Interviewer: What surface does this minibinder cover on its target, a GrpB family protein from Saccharophagus degradans?

The target sequence is: MYLYPYNPLWKDYFALEEALLRQHISCDIEIFHVGSTAVDGLVAKNCIDILGVVQSISEFDMHAGPLPAVGYTNRGEYGIKGRRYFVGERIEPSYKIHLHVFEKGHAQIQRHRNFVALMRADPKRVQALNNFKRLLSEQFPHNKGAYQQAKAPFYTQLLG

The starting binder is: MKKFKKAIIKVLRELVEEALKEMDELSGELKEEFKEELDDVIEEIADYAFAEFIEAGESGDDEIIEFYIEKAADYRKNRIKNLLEEFKEAQE

Predicted structure:
């Protein structure tokens, strides 16, 4: 497992993706930056996690058709019942995108939002989780070779 | 916190080792995709187990720590099993 130091550009990447999603999804949707890249100072995989909350998942399905054309591959539920999961990748600048869409009331909504809130509330939590993730990276190196060939931001590694 | 981290890593190691053995049933393309998704799931499990530990008060009461280790273990077990089931279904 390969992790990046916090990149302040992750907020800008989310803003670009939010704008794109709002342009191409015509049903009502709340959009939130979630996951580790949403938390200042937290190490993360170079992947922008996006939470979408809709009133009706079946209505969202009727309006999600444009998403593949803008780089969002539909994965269905992908192991979480009631989720619509999309994956994407950008090349320049380089980052991955995971979009998670749930109908209002789904338990995963609170789970995603609560993580960000708890971590933003105390910088010591960020430091502790960074230390924990470093240990995990050492313990689970099964993709280390393939992941080290990926283009990590050069300036991020130099700046430390 | 140290006791919590050690327990989560131990449980994750056992679950990941089992999943990697069962991954051998997947086609070559699905194997590589499963490995990448397994890393995402490991990070997700760690983040949410950590958040659950914080919500429990972070304090070092052994009973509280053991409760959140047990709760986090059940979630992790199901998340990894569900991921593997999705990949097996995709192959069929």
């Amino acid at each position: 497992m390969y992790l990046y130091p916090y990149n302040p550009l992750w907020k800008d990447y989310f803003a670009l993706e939010e704008a794109l999603l709002r342009q191409h999804i015509s049903c009502d949707i709340e959009i939130f930056h979630v996951g580790s890249t949403a938390v200042d100072g937290l190490v993360a995989k170079n992947c922008i996690d996006i939470l979408g909350v809709v009133q009706s998942i079946s209505e969202f399905d009727m309006h999600a058709g444009p998403l593949p054309a803008v780089g969002y591959t539909n994965r269905g539920e992908y192991g979480i019942k009631g989720r619509r999961y999309f994956v994407g990748e950008r090349i320049e600048p380089s980052y991955k995108i995971h979009l998670h869409v749930f109908e209002k009331g789904h338990a995963q909504i609170q789970r995603h939002r609560n993580f960000v809130a708890l971590m933003r509330a105390d910088p010591k939590r960020v430091q502790a989780l960074n230390n924990f993730k470093r240990l995990l990276s050492e313990q689970f190196p099964h993709n280390k070779g393939a992941y080290q060939q990926a283009k990590a931001p050069f300036y991020t590694q130099l700046l430390g | 916190m140290k006791k919590f981290k050690k327990a989560i890593i131990k449980v994750l190691r056992e679950l990941v080792e089992e999943a990697l053995k069962e991954m051998d049933e997947l086609s070559g393309e699905l194997k590589e995709e499963f490995k990448e998704e397994l890393d995402d799931v490991i990070e997700e499990i760690a983040d949410y187990a950590f958040a659950e530990f914080i919500e429990a008060g972070e304090s070092g009461d052994d009973e509280i720590i053991e409760f959140y280790i047990e709760k986090a273990a059940d979630y992790r077990k199901n998340r990894i099993k569900n991921l593997l089931e999705e990949f097996k279904e995709a192959q069929e």

Designer: Binder helix 1 lies on a hydrophobic strip of target F132, L135 and F140. Helix 2 sets acidic side chains against target K45, K96 and K133, and helix 3 covers the target's Y78 loop. All structures and outcomes here are computational predictions, not measurements.

Interviewer: What happens with E43P and E55D?

Designer: The variant ranks far worse, and its pose is uncertain. In the parent, the best design so far, E43 forms a salt bridge with target K133 and E55 hydrogen bonds to target N114. Proline removes a charge and probably disrupts helix 2, though both substitutions may contribute.

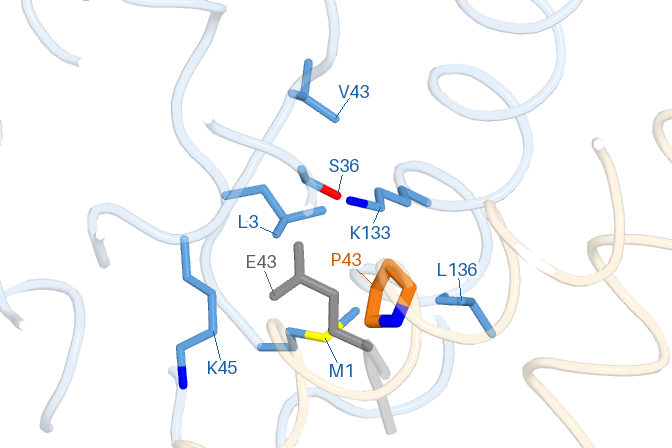
E43P overlaid on the parent's pose near target K45 and K133, with the old side chain gray, the new one orange and target residues blue. Here and below, any dashes link polar atoms that lie close in one sampled model; the discussion ignores those that don't recur across predictions.

Interviewer: And I8A, in helix 1?

Designer: Predicted affinity rises, and this becomes the parent. Alanine still touches target F132, while binder K5 and L12 gain contacts with target L135 and L136, respectively. Some other contacts go, but the smaller side chain may help the helix settle.

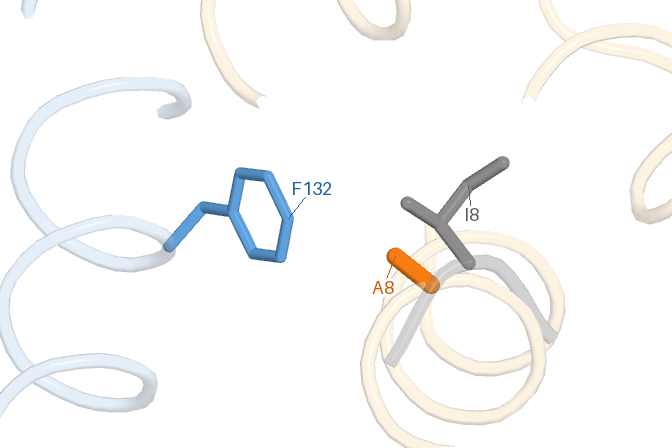
I8A beside target F132.

Interviewer: What about I9Y?

Designer: It ranks far worse. I9 rests against target L135 and Q139, where a tyrosine ring may fit poorly, but the variant has no reliable pose to confirm that.

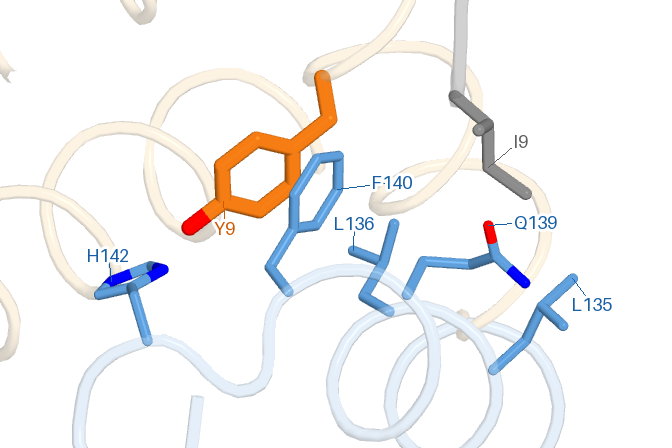
I9Y overlaid on the parent's pose near target L135, Q139 and F140.

Interviewer: And I9Y together with R79Q?

Designer: Predicted affinity is again far lower, and the placement uncertain. The parent's R79 touches target Y78, but I9Y alone does similar damage, so this says little about glutamine.

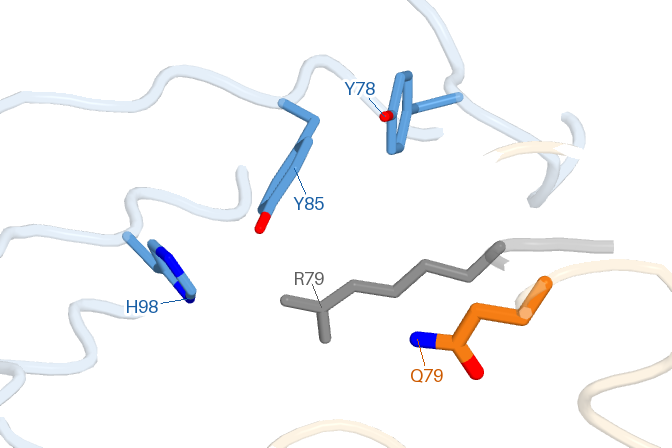
R79Q overlaid on the parent's pose near target Y78, Y85 and H98.

Interviewer: How do D40E and A46L fare in helix 2?

Designer: They underperform badly in silico. E40 keeps the salt bridge to target K96, and L46 reaches beyond target F132 to L129, K133 and L136. Binder L12 loses target L136, so leucine may crowd this spot, though neither substitution is isolated.

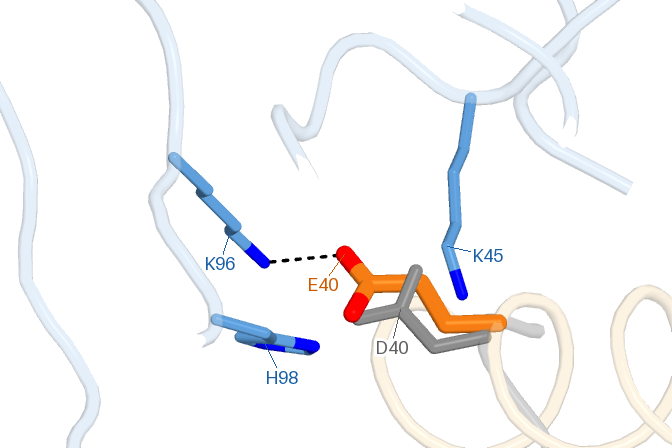
D40E among target K45, K96 and H98.

Interviewer: What about K5M with I54Q?

Designer: Predicted affinity falls steeply. Methionine keeps lysine's contacts with target F132 and L135, whereas Q54 only grazes target R125, which isoleucine packs against. Losing that nonpolar packing is a plausible cause.

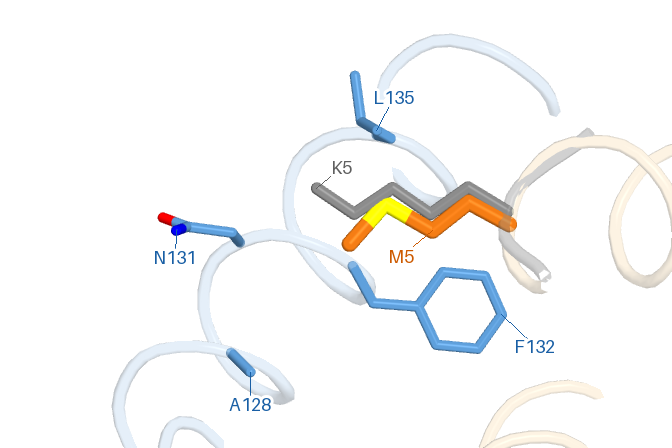
K5M near target F132 and L135.

Interviewer: And F4L?

Designer: It is expected to reduce affinity greatly. F4 lies against target F132, while leucine finds no lasting contact. The ring's reach and flat face seem to matter here.

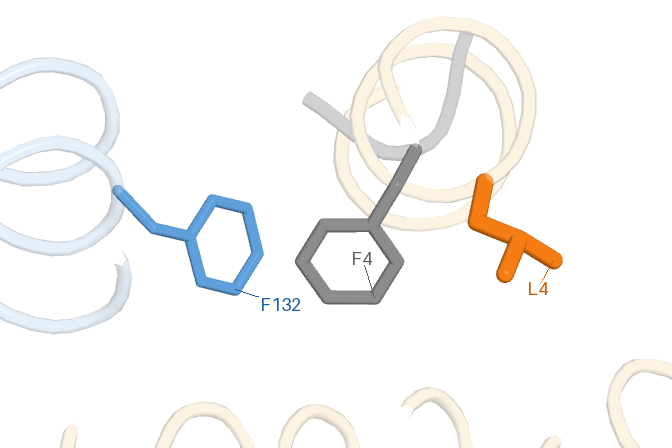
F4L beside target F132.

Interviewer: What comes of E32K and A46R?

Designer: That variant ranks far worse. Position 32 loses a faint contact with target N143. R46 still touches target F132 but brings positive charge near target K133, and the binder shifts. Repulsion or bulk could be responsible.

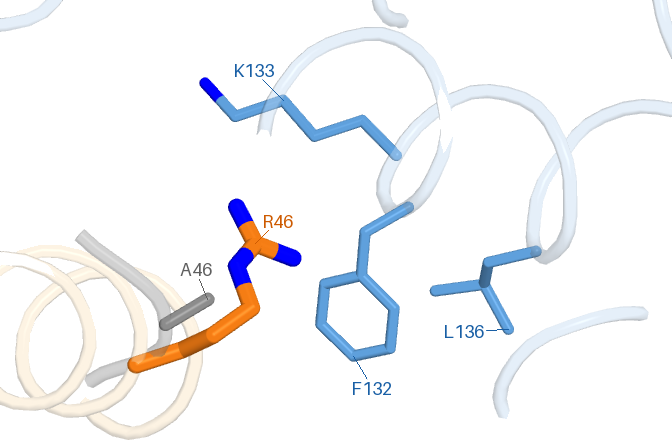
A46R near target F132, K133 and L136.

Interviewer: And L12F with E55S?

Designer: Predicted affinity is lower. Phenylalanine meets the same target residues as leucine, L136 and F140, while serine keeps little of glutamate's contact with target L118. Either substitution could carry the cost.

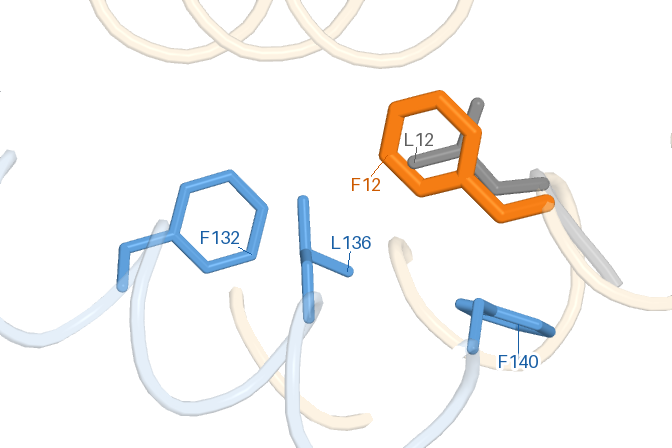
L12F among target F132, L136 and F140.

Interviewer: How about E36R with E43L?

Designer: The ranking is about the same. Position 36 trades a salt bridge with target K151 for packing against N143 and Y147. L43 gives up the bridge to target K133 but adds target M1 and L3. New packing may offset the lost charge pairs, and the parent stays.

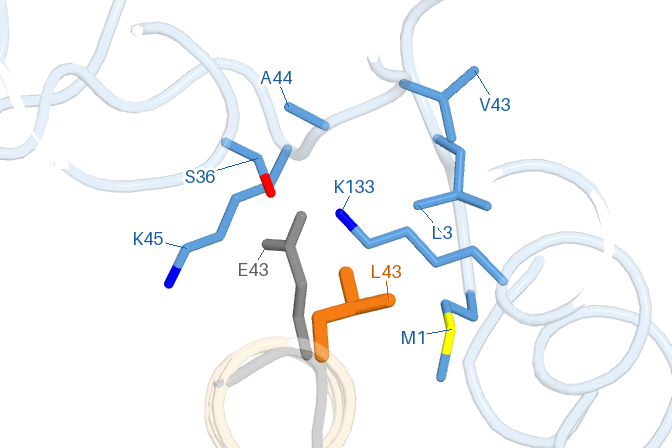
E43L among target M1, L3, K45 and K133.

Interviewer: What does E55D do alone?

Designer: It ranks worse. Aspartate keeps the charge but is one methylene shorter and hardly reaches target L118. As with serine, the loss suggests that length matters.

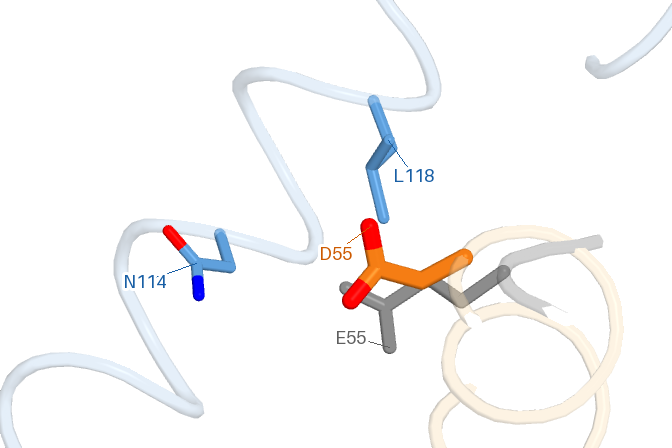
E55D near target N114 and L118.

Interviewer: And L83I, in helix 3?

Designer: Predicted affinity is essentially unchanged, so leucine stays. Isoleucine turns a glancing contact with target Y78 into a fuller one, without evident benefit.

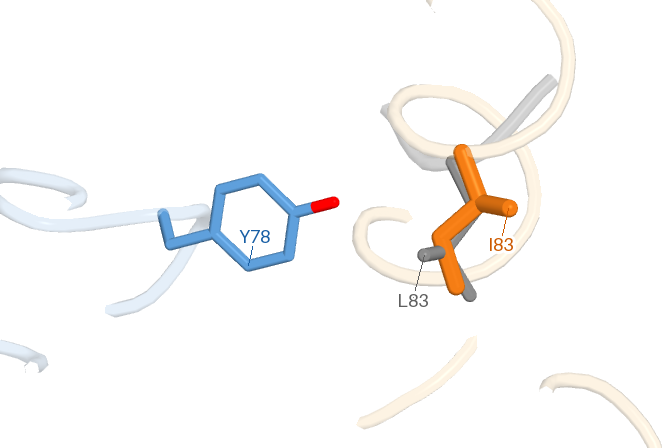
L83I beside target Y78.

Interviewer: What about K5E with R79Q?

Designer: The pair outperforms the parent in silico, and both are carried forward. E5 keeps lysine's contacts with target F132 and L135. Where arginine leans on target Y78, Q79 hydrogen bonds to its backbone and lies against target G79 and I80. Binder E33 also gains a salt bridge with target R75. Less positive charge may suit this basic surface, but the credit cannot be divided.

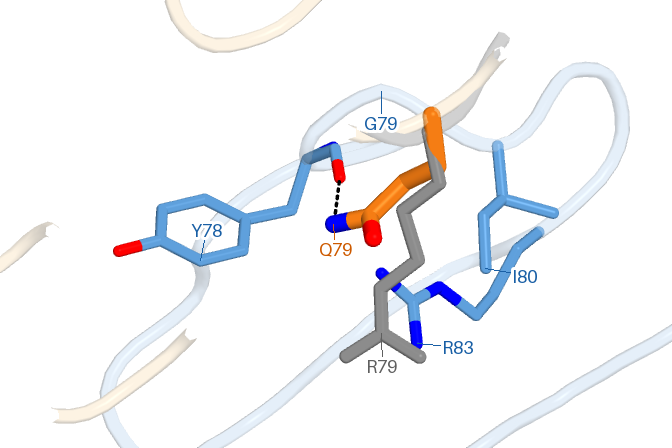
R79Q near target Y78, G79, I80 and R83, with the earlier binder overlaid on the new pose.

Interviewer: On that parent, what do I42E and F87E do?

Designer: Predicted affinity falls. I42 sits against target M1 and F140, but glutamate only brushes that methionine. E87 loses phenylalanine's contact with target Y78. Both put charge where nonpolar packing was, which likely explains the drop.

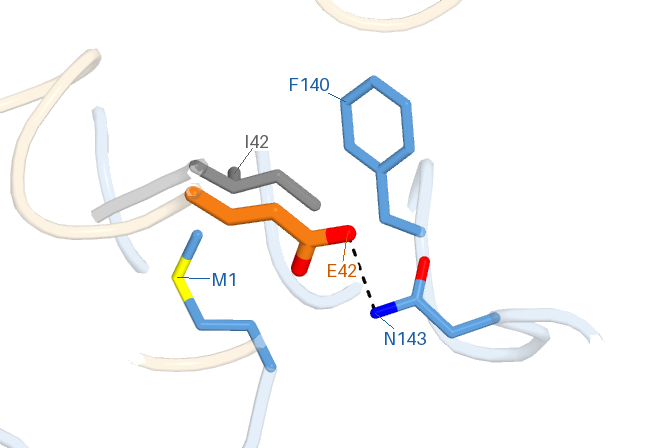
I42E near target M1, F140 and N143.

Interviewer: And I9Y on this background?

Designer: It ranks worse. Tyrosine contacts target Q139 and F140 instead of L135 and Q139. It hydrogen bonds to Q139, while binder R13 loses its own bond there, so the ring may displace useful interactions.

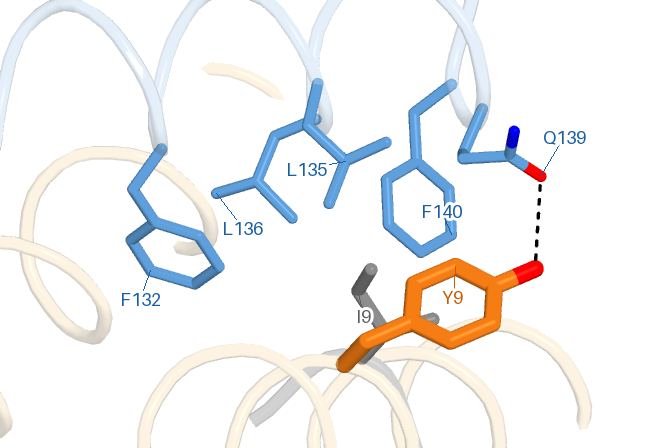
I9Y among target L135, Q139 and F140.

Interviewer: What about R13V?

Designer: It is expected to reduce affinity. Valine touches target Q139 and F140, but its side chain cannot replace arginine's hydrogen bond to Q139, again suggesting that this bond helps.

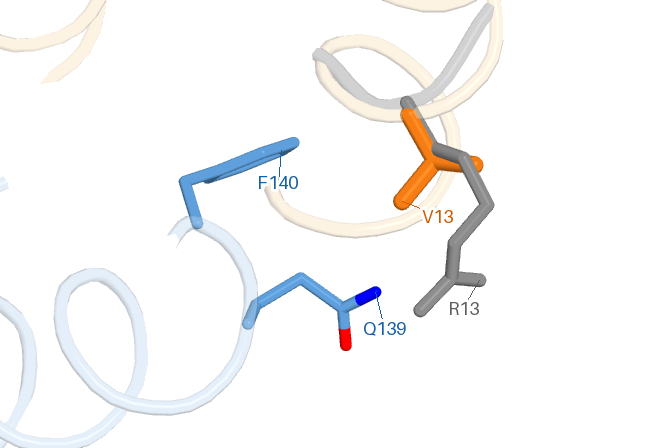
R13V beside target Q139 and F140.

Interviewer: And L83W?

Designer: It underperforms in silico. Tryptophan still meets target Y78, but binder F87 loses its packing on that ring and binder E33 its hydrogen bond to it. Since isoleucine is tolerated on the earlier parent, bulk is the likely problem.

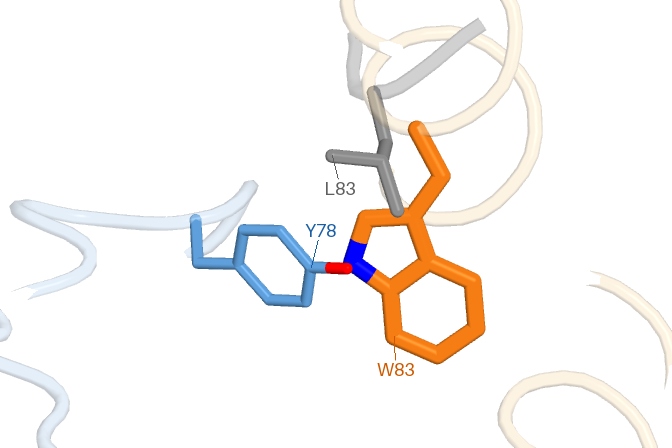
L83W beside target Y78.

Interviewer: Which design ranks best overall?

Designer: The one carrying K5E, I8A and R79Q. It ranks far better than the start, with a confidently predicted interface.

Its sequence is: MKKFEKAAIKVLRELVEEALKEMDELSGELKEEFKEELDDVIEEIADYAFAEFIEAGESGDDEIIEFYIEKAADYRKNQIKNLLEEFKEAQE

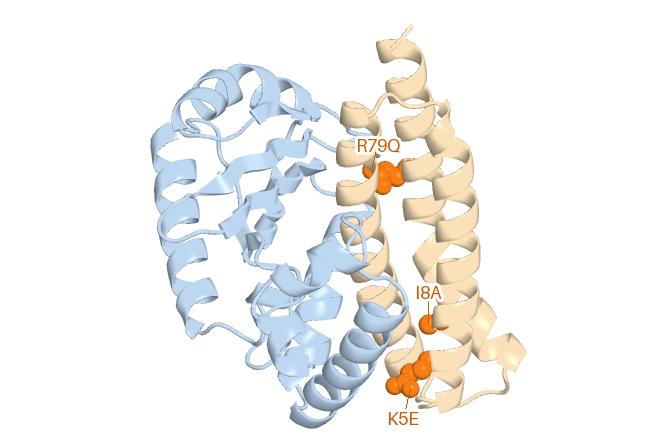
The final complex, with the target pale blue, the binder pale orange and the side chains changed from the start as orange spheres.

Interviewer: So what does this target want from a binder?

Designer: Along the target's hydrophobic strip, the predictions favor an aromatic ring at binder position 4, a small residue at 8, isoleucine over tyrosine at 9, and arginine at 13 to reach target Q139.

In helix 2 they favor glutamate's length at 55. Paired substitutions also point, less firmly, to nonpolar side chains at 42 and 54 and a small one at 46. Binder D47 pairs with target K133, and binder Y48 and F50 lie against target helices, though no variant tests those three.

At the target's Y78 loop, the predictions favor a medium-sized hydrophobic residue at binder position 83, probably phenylalanine at 87, and glutamine at 79 when combined with glutamate at 5. They argue against proline within helix 2, extra bulk at 9, 46 or 83, and charge in place of hydrophobic packing.